A nanobody against a DUF1330 protein: side-chain changes at the interface

The starting design is a nanobody of 123 residues that rests its CDR2 and CDR3 loops against strands, loops and a helix of its target, a DUF1330 domain-containing protein from Alphaproteobacteria. All structures and outcomes described here are computed rather than measured, and real binding may differ.

Target sequence: MAAYIIAQIDVTDLEGYKKYASQTVAIAESFGGKCLVKAGASEQIEGAGPDRHVVIEMPDVATAKAFYNSDVYRAILPIALKNSNRDLVIVEGV

Starting design: EVQLVESGGGLVQPGGSLRLSCAASGFTISSKISIGWVRRAPGKGEELVAKLPLRSGRQYYADSVKGRFTISADISKNTAYLQMNSLRVEDTAVYYCARYEYIDDEWGYIVIWGQGTLVTVSS

Modelled complex:
């Protein structure tokens, strides 16, 4: 079953955050991932939430976890954490 | 004309409190923007003290003020606030209110600044 990495992000320092964000798609692709949403325009329909969204489709949950825990991704993750408040989830598809 | 007008600065003793206000005109404080407070002390660069993205409500504070300062907004009054408690001499600075509107990763944020209000913390 495909899996989806879904991130909802409040960027606190955009120039800093870009140093992370510019590398993420290539790393995800090296694990067979496909970026479906990256900072696309959005409208808040119900509730409250951040204004930046990322959705990456992965081959399965195990691969999504391998990507997140990989040395190459973990090397840039601190940049994201320093320059944003974000929530990230891995969700199994249908 | 789009404007942000700060008020509430002044002279206060260490340990005291102040509440800064940022009245918006020419636009409505809404979920499309973030409000921030930035301070500039003499001889020092700018420091983002607090930021409130109205869409998420997830407040940000610099480590130097965490636990002492609180950012908030009252949409019905079109006004944002910075409550400053347990003030220290190091908090002496001109405080600016800023409106941030995210456009996209390429263009970044459109930022509108107020004129600033002086806070002096001294015995």
């Amino acid at each position: 079953m495909a899996a989806y990495i879904i991130a909802q992000i409040d960027v606190t320092d955009l120039e800093g955050y870009k140093k992370y964000a510019s590398q993420t798609v290539a790393i995800a692709e090296s694990f067979g991932g496909k970026c479906l949403v990256k900072a696309g325009a959005s409208e808040q329909i119900e509730g409250a939430g951040p204004d930046r969204h990322v959705v990456i489709e992965m081959p399965d949950v195990a691969t999504a976890k391998a990507f997140y825990n990989s040395d190459v991704y973990r090397a840039i993750l601190p940049i994201a954490l320093k320059n944003s408040n974000r929530d990230l989830v891995i969700v199994e598809g249908v | 004309e789009v404007q942000l007008v700060e008020s509430g600065g002044g002279l206060v003793q260490p340990g005291g409190s102040l509440r800064l206000s940022c009245a918006a005109s020419g636009f409505t404080i809404s979920s499309k923007i973030s409000i921030g407070w930035v301070r500039r002390a003499p001889g020092k660069g700018e420091e983002l003290v607090a930021k409130l993205p109205l869409r998420s409500g997830r407040q940000y504070y610099a480590d130097s003020v965490k636990g002492r300062f609180t950012i908030s907004a009252d949409i019905s009054k079109n006004t944002a606030y910075l409550q400053m408690n347990s003030l220290r001499v190091e908090d002496t600075a001109v405080y600016y209110c800023a409106r941030y509107e995210y456009i996209d990763d390429e263009w970044g944020y459109i930022v509108i600044w107020g004129q600033g209000t002086l806070v002096t913390v001294s015995s």

Residues are numbered sequentially along each chain, not by an antibody scheme. In the binder's CDR2, Pro53 and Ser56 meet target Asp10, Arg55 lies along the target loop running through Ser42 and Asp51, Arg58 pairs with target Asp87, and Tyr60 rests on target Thr12. In CDR3, Asp105 reaches target Lys18 and Arg52, while Tyr109 touches target Val11 and Leu14. Each mutant is made from, and compared with, the best design so far, called the working design.

The first mutant combines Ser56Phe and Arg58His. Ser56 hydrogen-bonds to target Asp10 and lies against Gly49 and Pro50, while Arg58 rests on target Asn85 and forms a salt bridge with Asp87. The mutant is predicted to engage the target less strongly than the starting design, which is retained. It has no reliable modelled position on the target. Losing the hydroxyl or the positive charge beside these aspartates could be responsible.

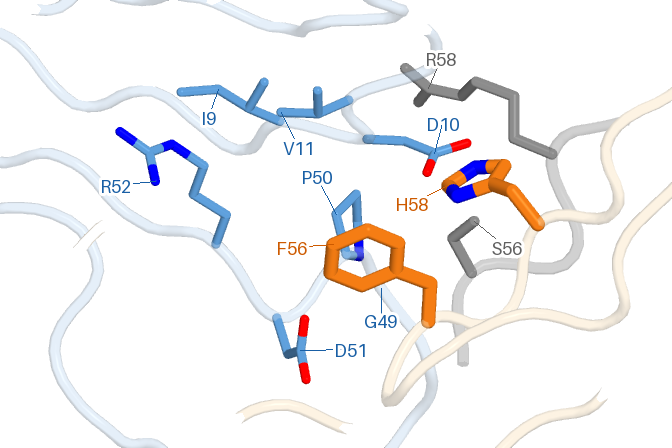
Ser56Phe and Arg58His near target Asp10, Gly49 and Pro50, with old side chains in gray, new ones in orange and target residues in blue. Only one of the repeated predictions is pictured each time, with dashes for its possible hydrogen bonds; only those that persist from model to model count as bonds in the text.

Glu106Ser and Tyr109Asp both fall in CDR3. Glu106 only grazes target Lys18, whereas Tyr109 packs against target Leu14 and hydrogen-bonds to the backbone of Val11. Here the pair raises predicted binding, and the mutant becomes the working design. Asp109 gives up the hydrogen bond but keeps Leu14 and forms a salt bridge with target Arg52, while Ser106 brushes target Ala39 and Arg52. Elsewhere, binder Tyr102 and Asp104 settle against target Arg52 and Ala41, respectively, and CDR2 trades some contact with target Gly49 and Pro50 for a hydrogen bond to the Asn85 backbone. A carboxylate placed to meet Arg52 is a plausible source of the gain, although neither change is tested alone.

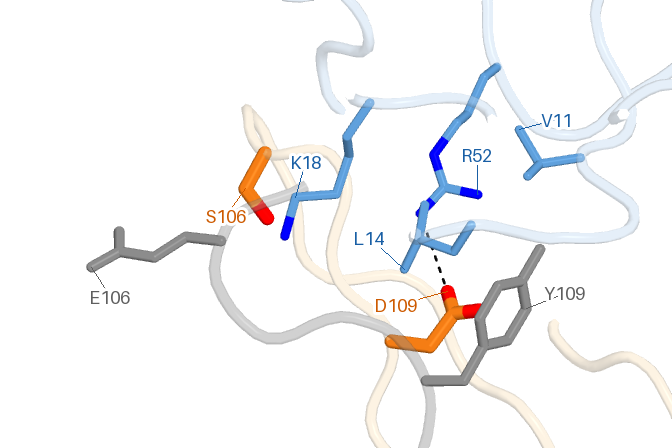
Tyr109Asp and Glu106Ser, with target Val11, Leu14, Lys18 and Arg52.

Tyr102Asn replaces a CDR3 ring that lies against target Asp51 and Arg52. The binder bearing it is predicted to underperform the working design by a wide margin. The new contacts cannot be assigned with confidence, but a small polar amide probably cannot supply the packing surface that the ring offered.

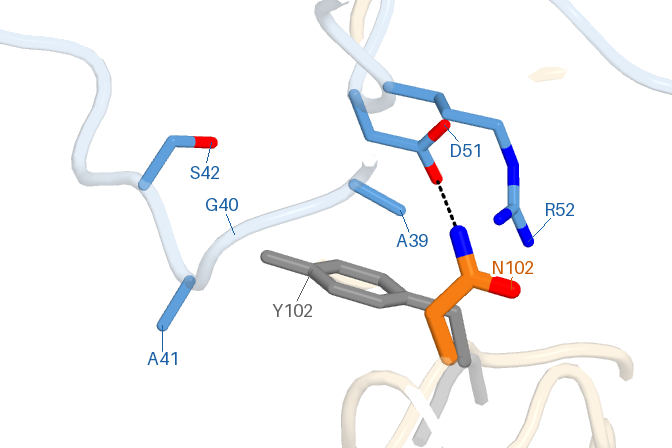
Tyr102Asn beside target Ala39 to Ser42, Asp51 and Arg52.

Ser56Gln lengthens the CDR2 side chain that hydrogen-bonds to target Asp10 and sits against Gly49. This variant is expected to bind the target far worse, and no dependable complex emerges for it. Glutamine can also donate hydrogen bonds, so the result suggests that the short reach of serine matters as well as its polarity.

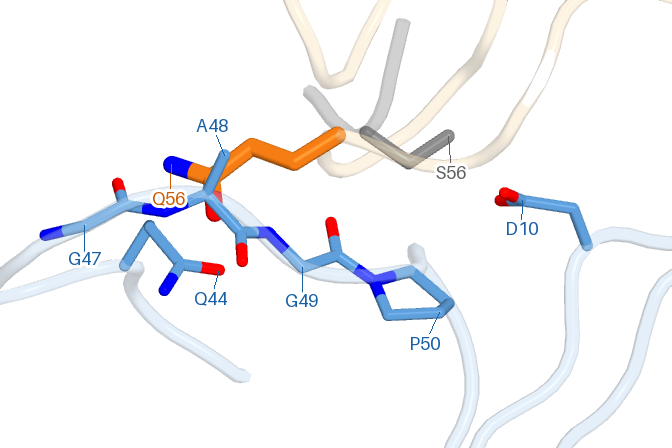
Ser56Gln laid onto the earlier design's pose, near target Asp10, Gln44 and Gly47 to Pro50.

Pro53Gly and Arg55Trp come together in CDR2. Pro53 rests on target Asp10, and Arg55 hydrogen-bonds to target Ser42 and the Pro50 backbone while lying along Gln44, Gly49 and Asp51. What the pair produces is much weaker predicted binding. The placement of the binder becomes uncertain. Tryptophan cannot reproduce the several hydrogen bonds of a guanidinium group, and glycine may loosen a loop that proline stiffened, so either change could account for the loss.

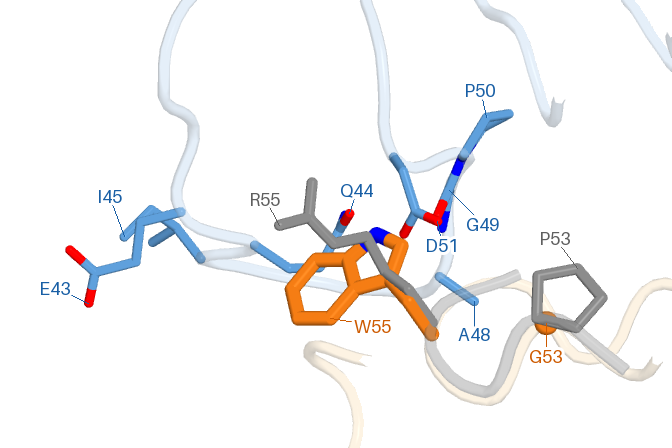
Arg55Trp and Pro53Gly laid onto the earlier design's pose, with target Glu43 to Ile45 and Ala48 to Asp51.

Ser56Gly removes the side chain that reaches target Asp10 from beside Gly49. In the model, this mutant engages the target far less strongly than the working design does, and it adopts no well-defined pose. Since glycine cannot crowd its neighbours, small size alone appears insufficient. Together with the glutamine result, this points to a need for a hydroxyl held close to the backbone, though added flexibility may also contribute.

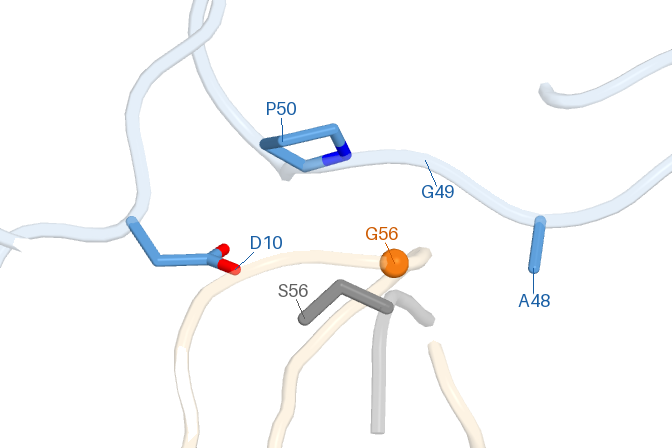
Ser56Gly laid onto the earlier design's pose, beside target Asp10, Ala48, Gly49 and Pro50.

Arg58Val and Trp107Ile alter one residue in each loop. In the working design, Arg58 forms salt bridges with target Asp10 and Asp87 and contacts Asn85. Trp107 sits among target Tyr17, Lys18 and Ala21 of the helix, Val11 and Val54 of the strands, and Ala39 and Arg52. Here the changes sharply lower computed binding. There is no trustworthy structure to inspect, but two short, branched side chains would presumably forfeit the charge pairing and underfill the space occupied by the indole.

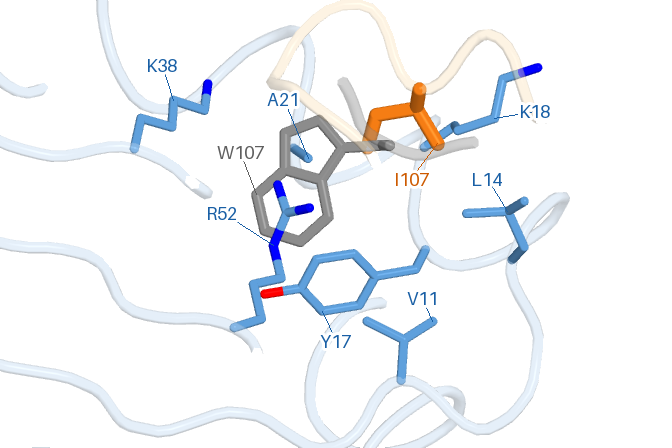
Trp107Ile among target Val11, Leu14, Tyr17, Lys18, Ala21, Lys38 and Arg52.

Ile103Leu changes a CDR3 residue that has only glancing contact with target Arg52. The binder bearing it is predicted to perform much like the working design, and the change is not carried forward. Leucine touches Arg52 just as lightly, which fits an exchange of similar side chains at the edge of the interface.

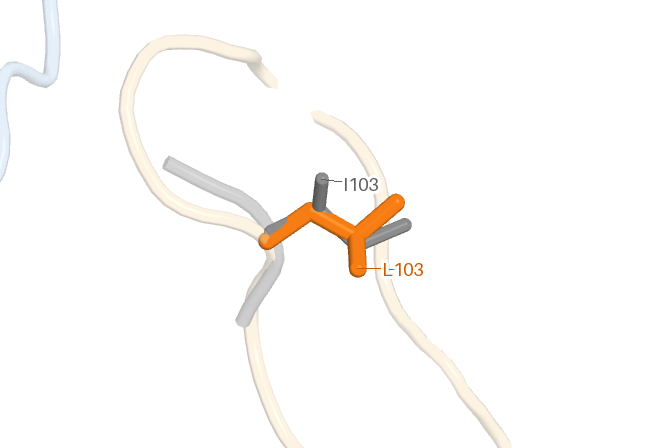
Ile103Leu, with no target residue close enough to be drawn.

Ser106Leu and Gly108Tyr enlarge the residues on either side of binder Trp107. Ser106 lightly touches target Ala39 and Arg52, and the backbone of Gly108 hydrogen-bonds to that arginine. The variant is expected to bind the target much worse. It cannot be placed reliably, so contacts offer no explanation. One or both bulky groups may prevent this stretch of CDR3 from seating.

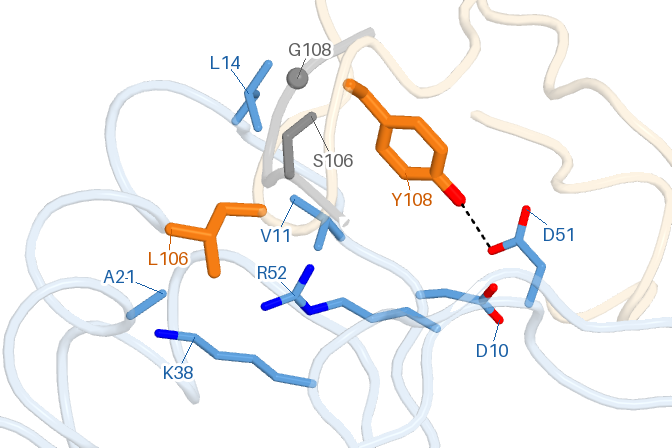
Gly108Tyr and Ser106Leu, with target residues including Val11, Leu14, Lys38 and Arg52.

Asp104Tyr and Gly108Asp also lie in CDR3, where Asp104 rests on target Ala41 and Gly108 makes its backbone bond to target Arg52. These changes produce much tighter predicted binding, and both enter the working design. Tyr104 stays on Ala41. Asp108 preserves the backbone bond and adds a salt bridge with target Lys18, despite approaching the like charge of target Glu15. Binder Tyr102 also gains a hydrogen bond to the target Asp51 backbone, and the backbone of binder Ser106 gains one to Arg52. Position 108 therefore need not be glycine. The new charge pair may explain the gain, but its share cannot be separated from that of Tyr104.

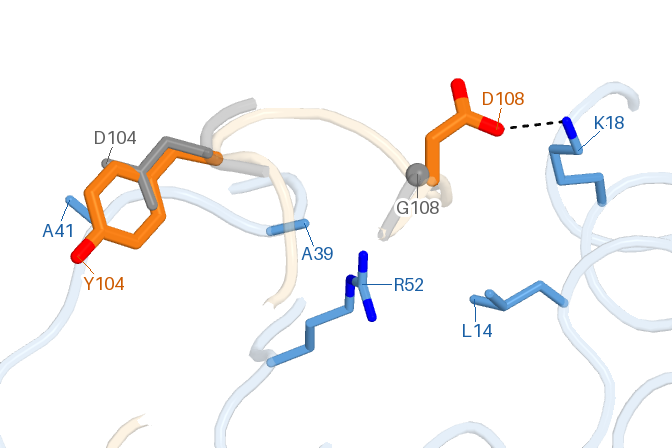
Gly108Asp and Asp104Tyr, with target Leu14, Lys18, Ala39, Ala41 and Arg52.

The next mutant carries Arg58Ser and Tyr102Trp. Arg58 engages target Asp10, Asn85 and Asp87, while Tyr102 lies against target Asp51 and Arg52 and hydrogen-bonds to the backbones of Gly40 and Asp51. The mutant is modelled as engaging the target less strongly than the working design. Ser58 retains only a faint contact with Asp10, and Trp102 keeps the packing without the hydrogen bonds. The missing salt bridges are a likely cost, although the larger ring may play a part.

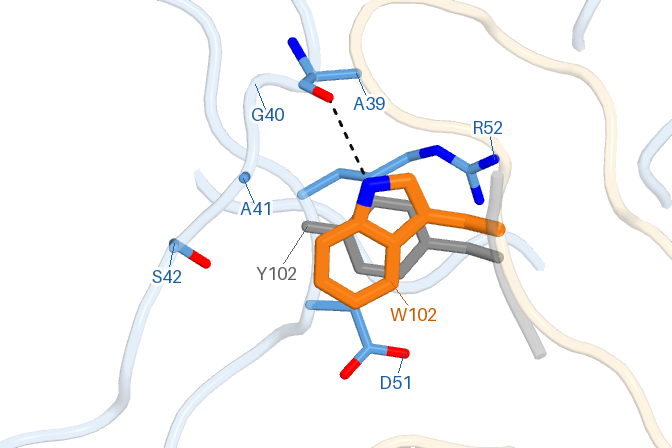
Tyr102Trp beside target Ala39 to Ser42, Asp51 and Arg52.

Tyr102Pro replaces the same tyrosine, with its contacts to target Gly40, Asp51 and Arg52. Here the change raises predicted binding and is carried forward. Pro102 packs against Asp51 alone, but binder Arg55, Tyr104 and Trp107 gain packing with target Ser42, Gly40 and Ile9, respectively. The tyrosine's hydrogen bonds thus seem dispensable. Proline may hold CDR3 in a favorable shape while offering a nonpolar surface that asparagine, tried in an earlier working design, lacks.

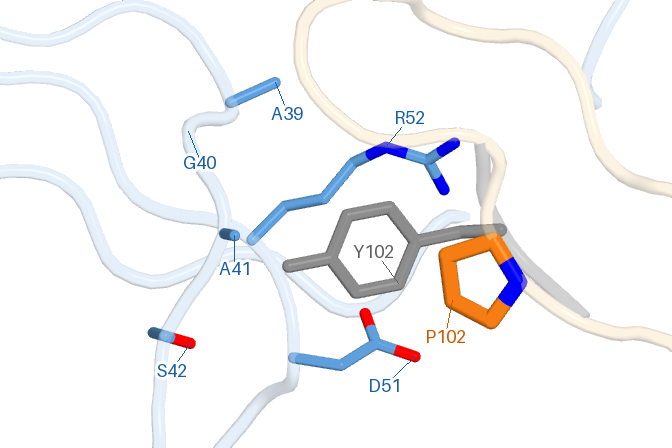
Tyr102Pro beside target Ala39 to Ser42, Asp51 and Arg52.

Arg58Leu is paired with Trp107Met. Arg58 now contacts target Asn85 and Asp87, and Trp107 occupies the pocket between the target's helix and strands. The binder bearing both changes is predicted to fall far below the working design. Leu58 merely skims target Asp10 and Asn85. Met107 still reaches target Tyr17, Ala21, Ala39 and Arg52 but loses Ile9, Val11, Lys18 and Val54. As with valine and isoleucine at these positions, hydrophobicity seems a poor substitute for the charge of arginine, the breadth of tryptophan, or both.

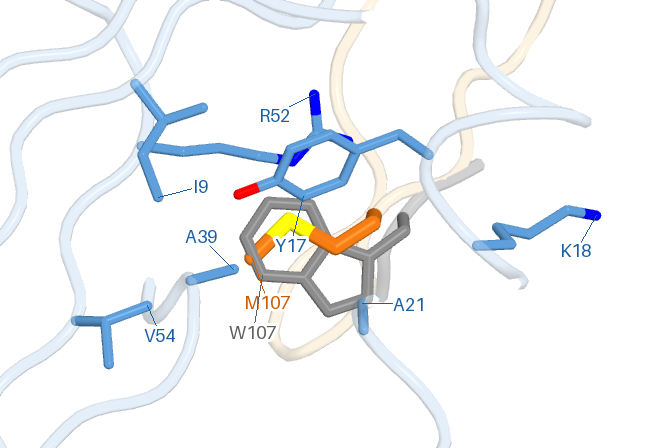
Trp107Met among target Ile9, Tyr17, Lys18, Ala21, Ala39, Arg52 and Val54.

Asp105Thr alters a CDR3 residue whose backbone now hydrogen-bonds to that of target Ala39. The variant is expected to bind the target worse. Thr105 keeps this bond, so the local contact does not explain the decline. Binder Trp107 and Asp108, however, lose their packing against target Ile9 and Lys18, respectively, which suggests that the branched side chain shifts the loop.

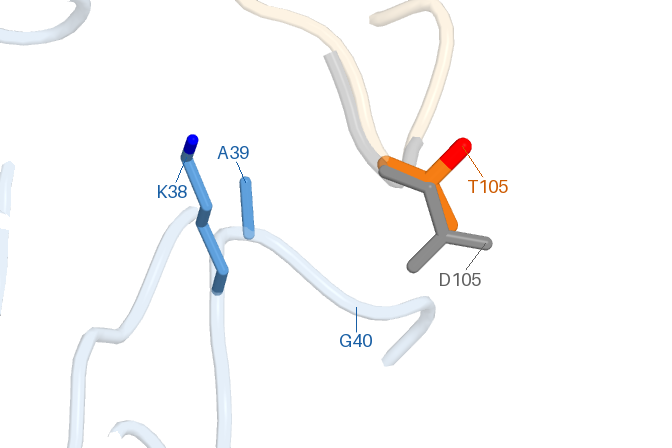
Asp105Thr next to target Lys38, Ala39 and Gly40.

Lys51Ser shortens a CDR2 side chain that hydrogen-bonds to the backbone of target Val11. What it produces is weaker computed binding, and the working design is unchanged. Ser51 makes no consistent contact with the target, binder Arg58 no longer rests on target Asn85, and binder Asp108 loses its packing with target Lys18. Serine is probably too short to make a bond that helps steady the wider interface.

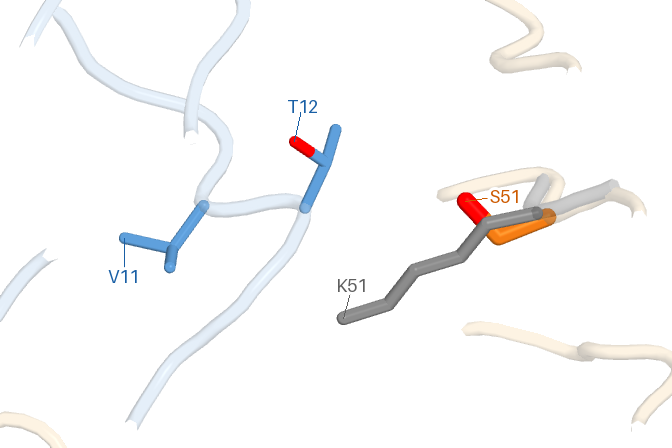
Lys51Ser near target Val11 and Thr12.

Ser56Asp in CDR2 is combined with Tyr104Met in CDR3. Ser56 hydrogen-bonds to target Asp10 and lies against Gly49, with which it shares a backbone hydrogen bond, while Tyr104 rests on target Gly40 and Ala41. The mutant is predicted to engage the target far less strongly than the working design, and neither change is kept. Its position on the target is too uncertain for new contacts to be assigned. A carboxylate at 56 would probably repel target Asp10 where the hydroxyl bonded to it, and every other mutant lacking this serine also fares worse in the model, although the loss of the ring at 104 may contribute.

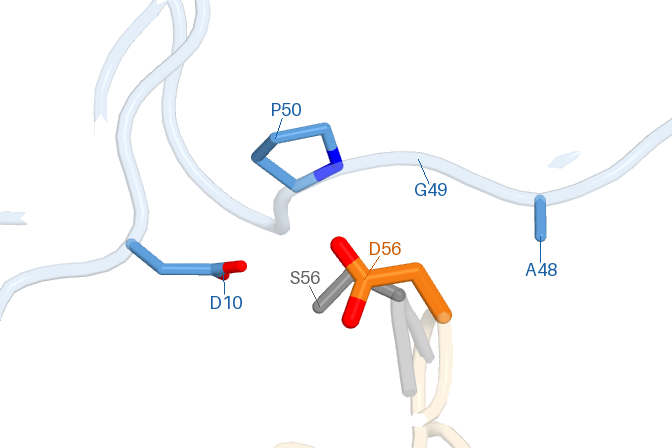
Ser56Asp laid onto the earlier design's pose, beside target Asp10, Ala48, Gly49 and Pro50.

The best design of the series carries Tyr102Pro, Asp104Tyr, Glu106Ser, Gly108Asp and Tyr109Asp, all in CDR3. It is predicted to bind far better than the starting design, and its interface is modelled with confidence.

Final design: EVQLVESGGGLVQPGGSLRLSCAASGFTISSKISIGWVRRAPGKGEELVAKLPLRSGRQYYADSVKGRFTISADISKNTAYLQMNSLRVEDTAVYYCARYEPIYDSWDDIVIWGQGTLVTVSS

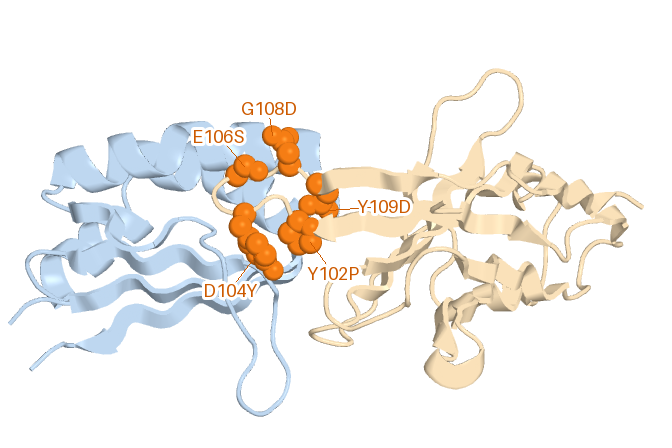
The whole final complex, with the target in pale blue, the binder in pale orange and the side chains that differ from the start as orange spheres.

Against this target, the predictions favor a CDR3 that places a broad aromatic side chain, Trp107, between the helix and strands, followed by acidic residues at 108 and 109 that pair with target Lys18 and Arg52. They also favor proline at 102 and aspartate at 105, perhaps for loop shape, while 103 accepts either isoleucine or leucine. The best design has tyrosine at 104 and serine at 106, but the evidence for these, as for 107 to 109, comes from paired changes.

In CDR2, the predictions favor a long hydrogen-bond donor at 51 for the target Val11 backbone and serine at 56 for target Asp10. Paired changes also support keeping Pro53, Arg55 along the target's Ser42 loop, and the positive charge of Arg58 beside target Asp87. The predictions argue against enlarging or removing the side chain at 56 or making it acidic, shortening Lys51, or putting asparagine at 102 or threonine at 105. They likewise disfavor adding bulk on both sides of Trp107, or exchanging that tryptophan and Arg58 for aliphatic residues.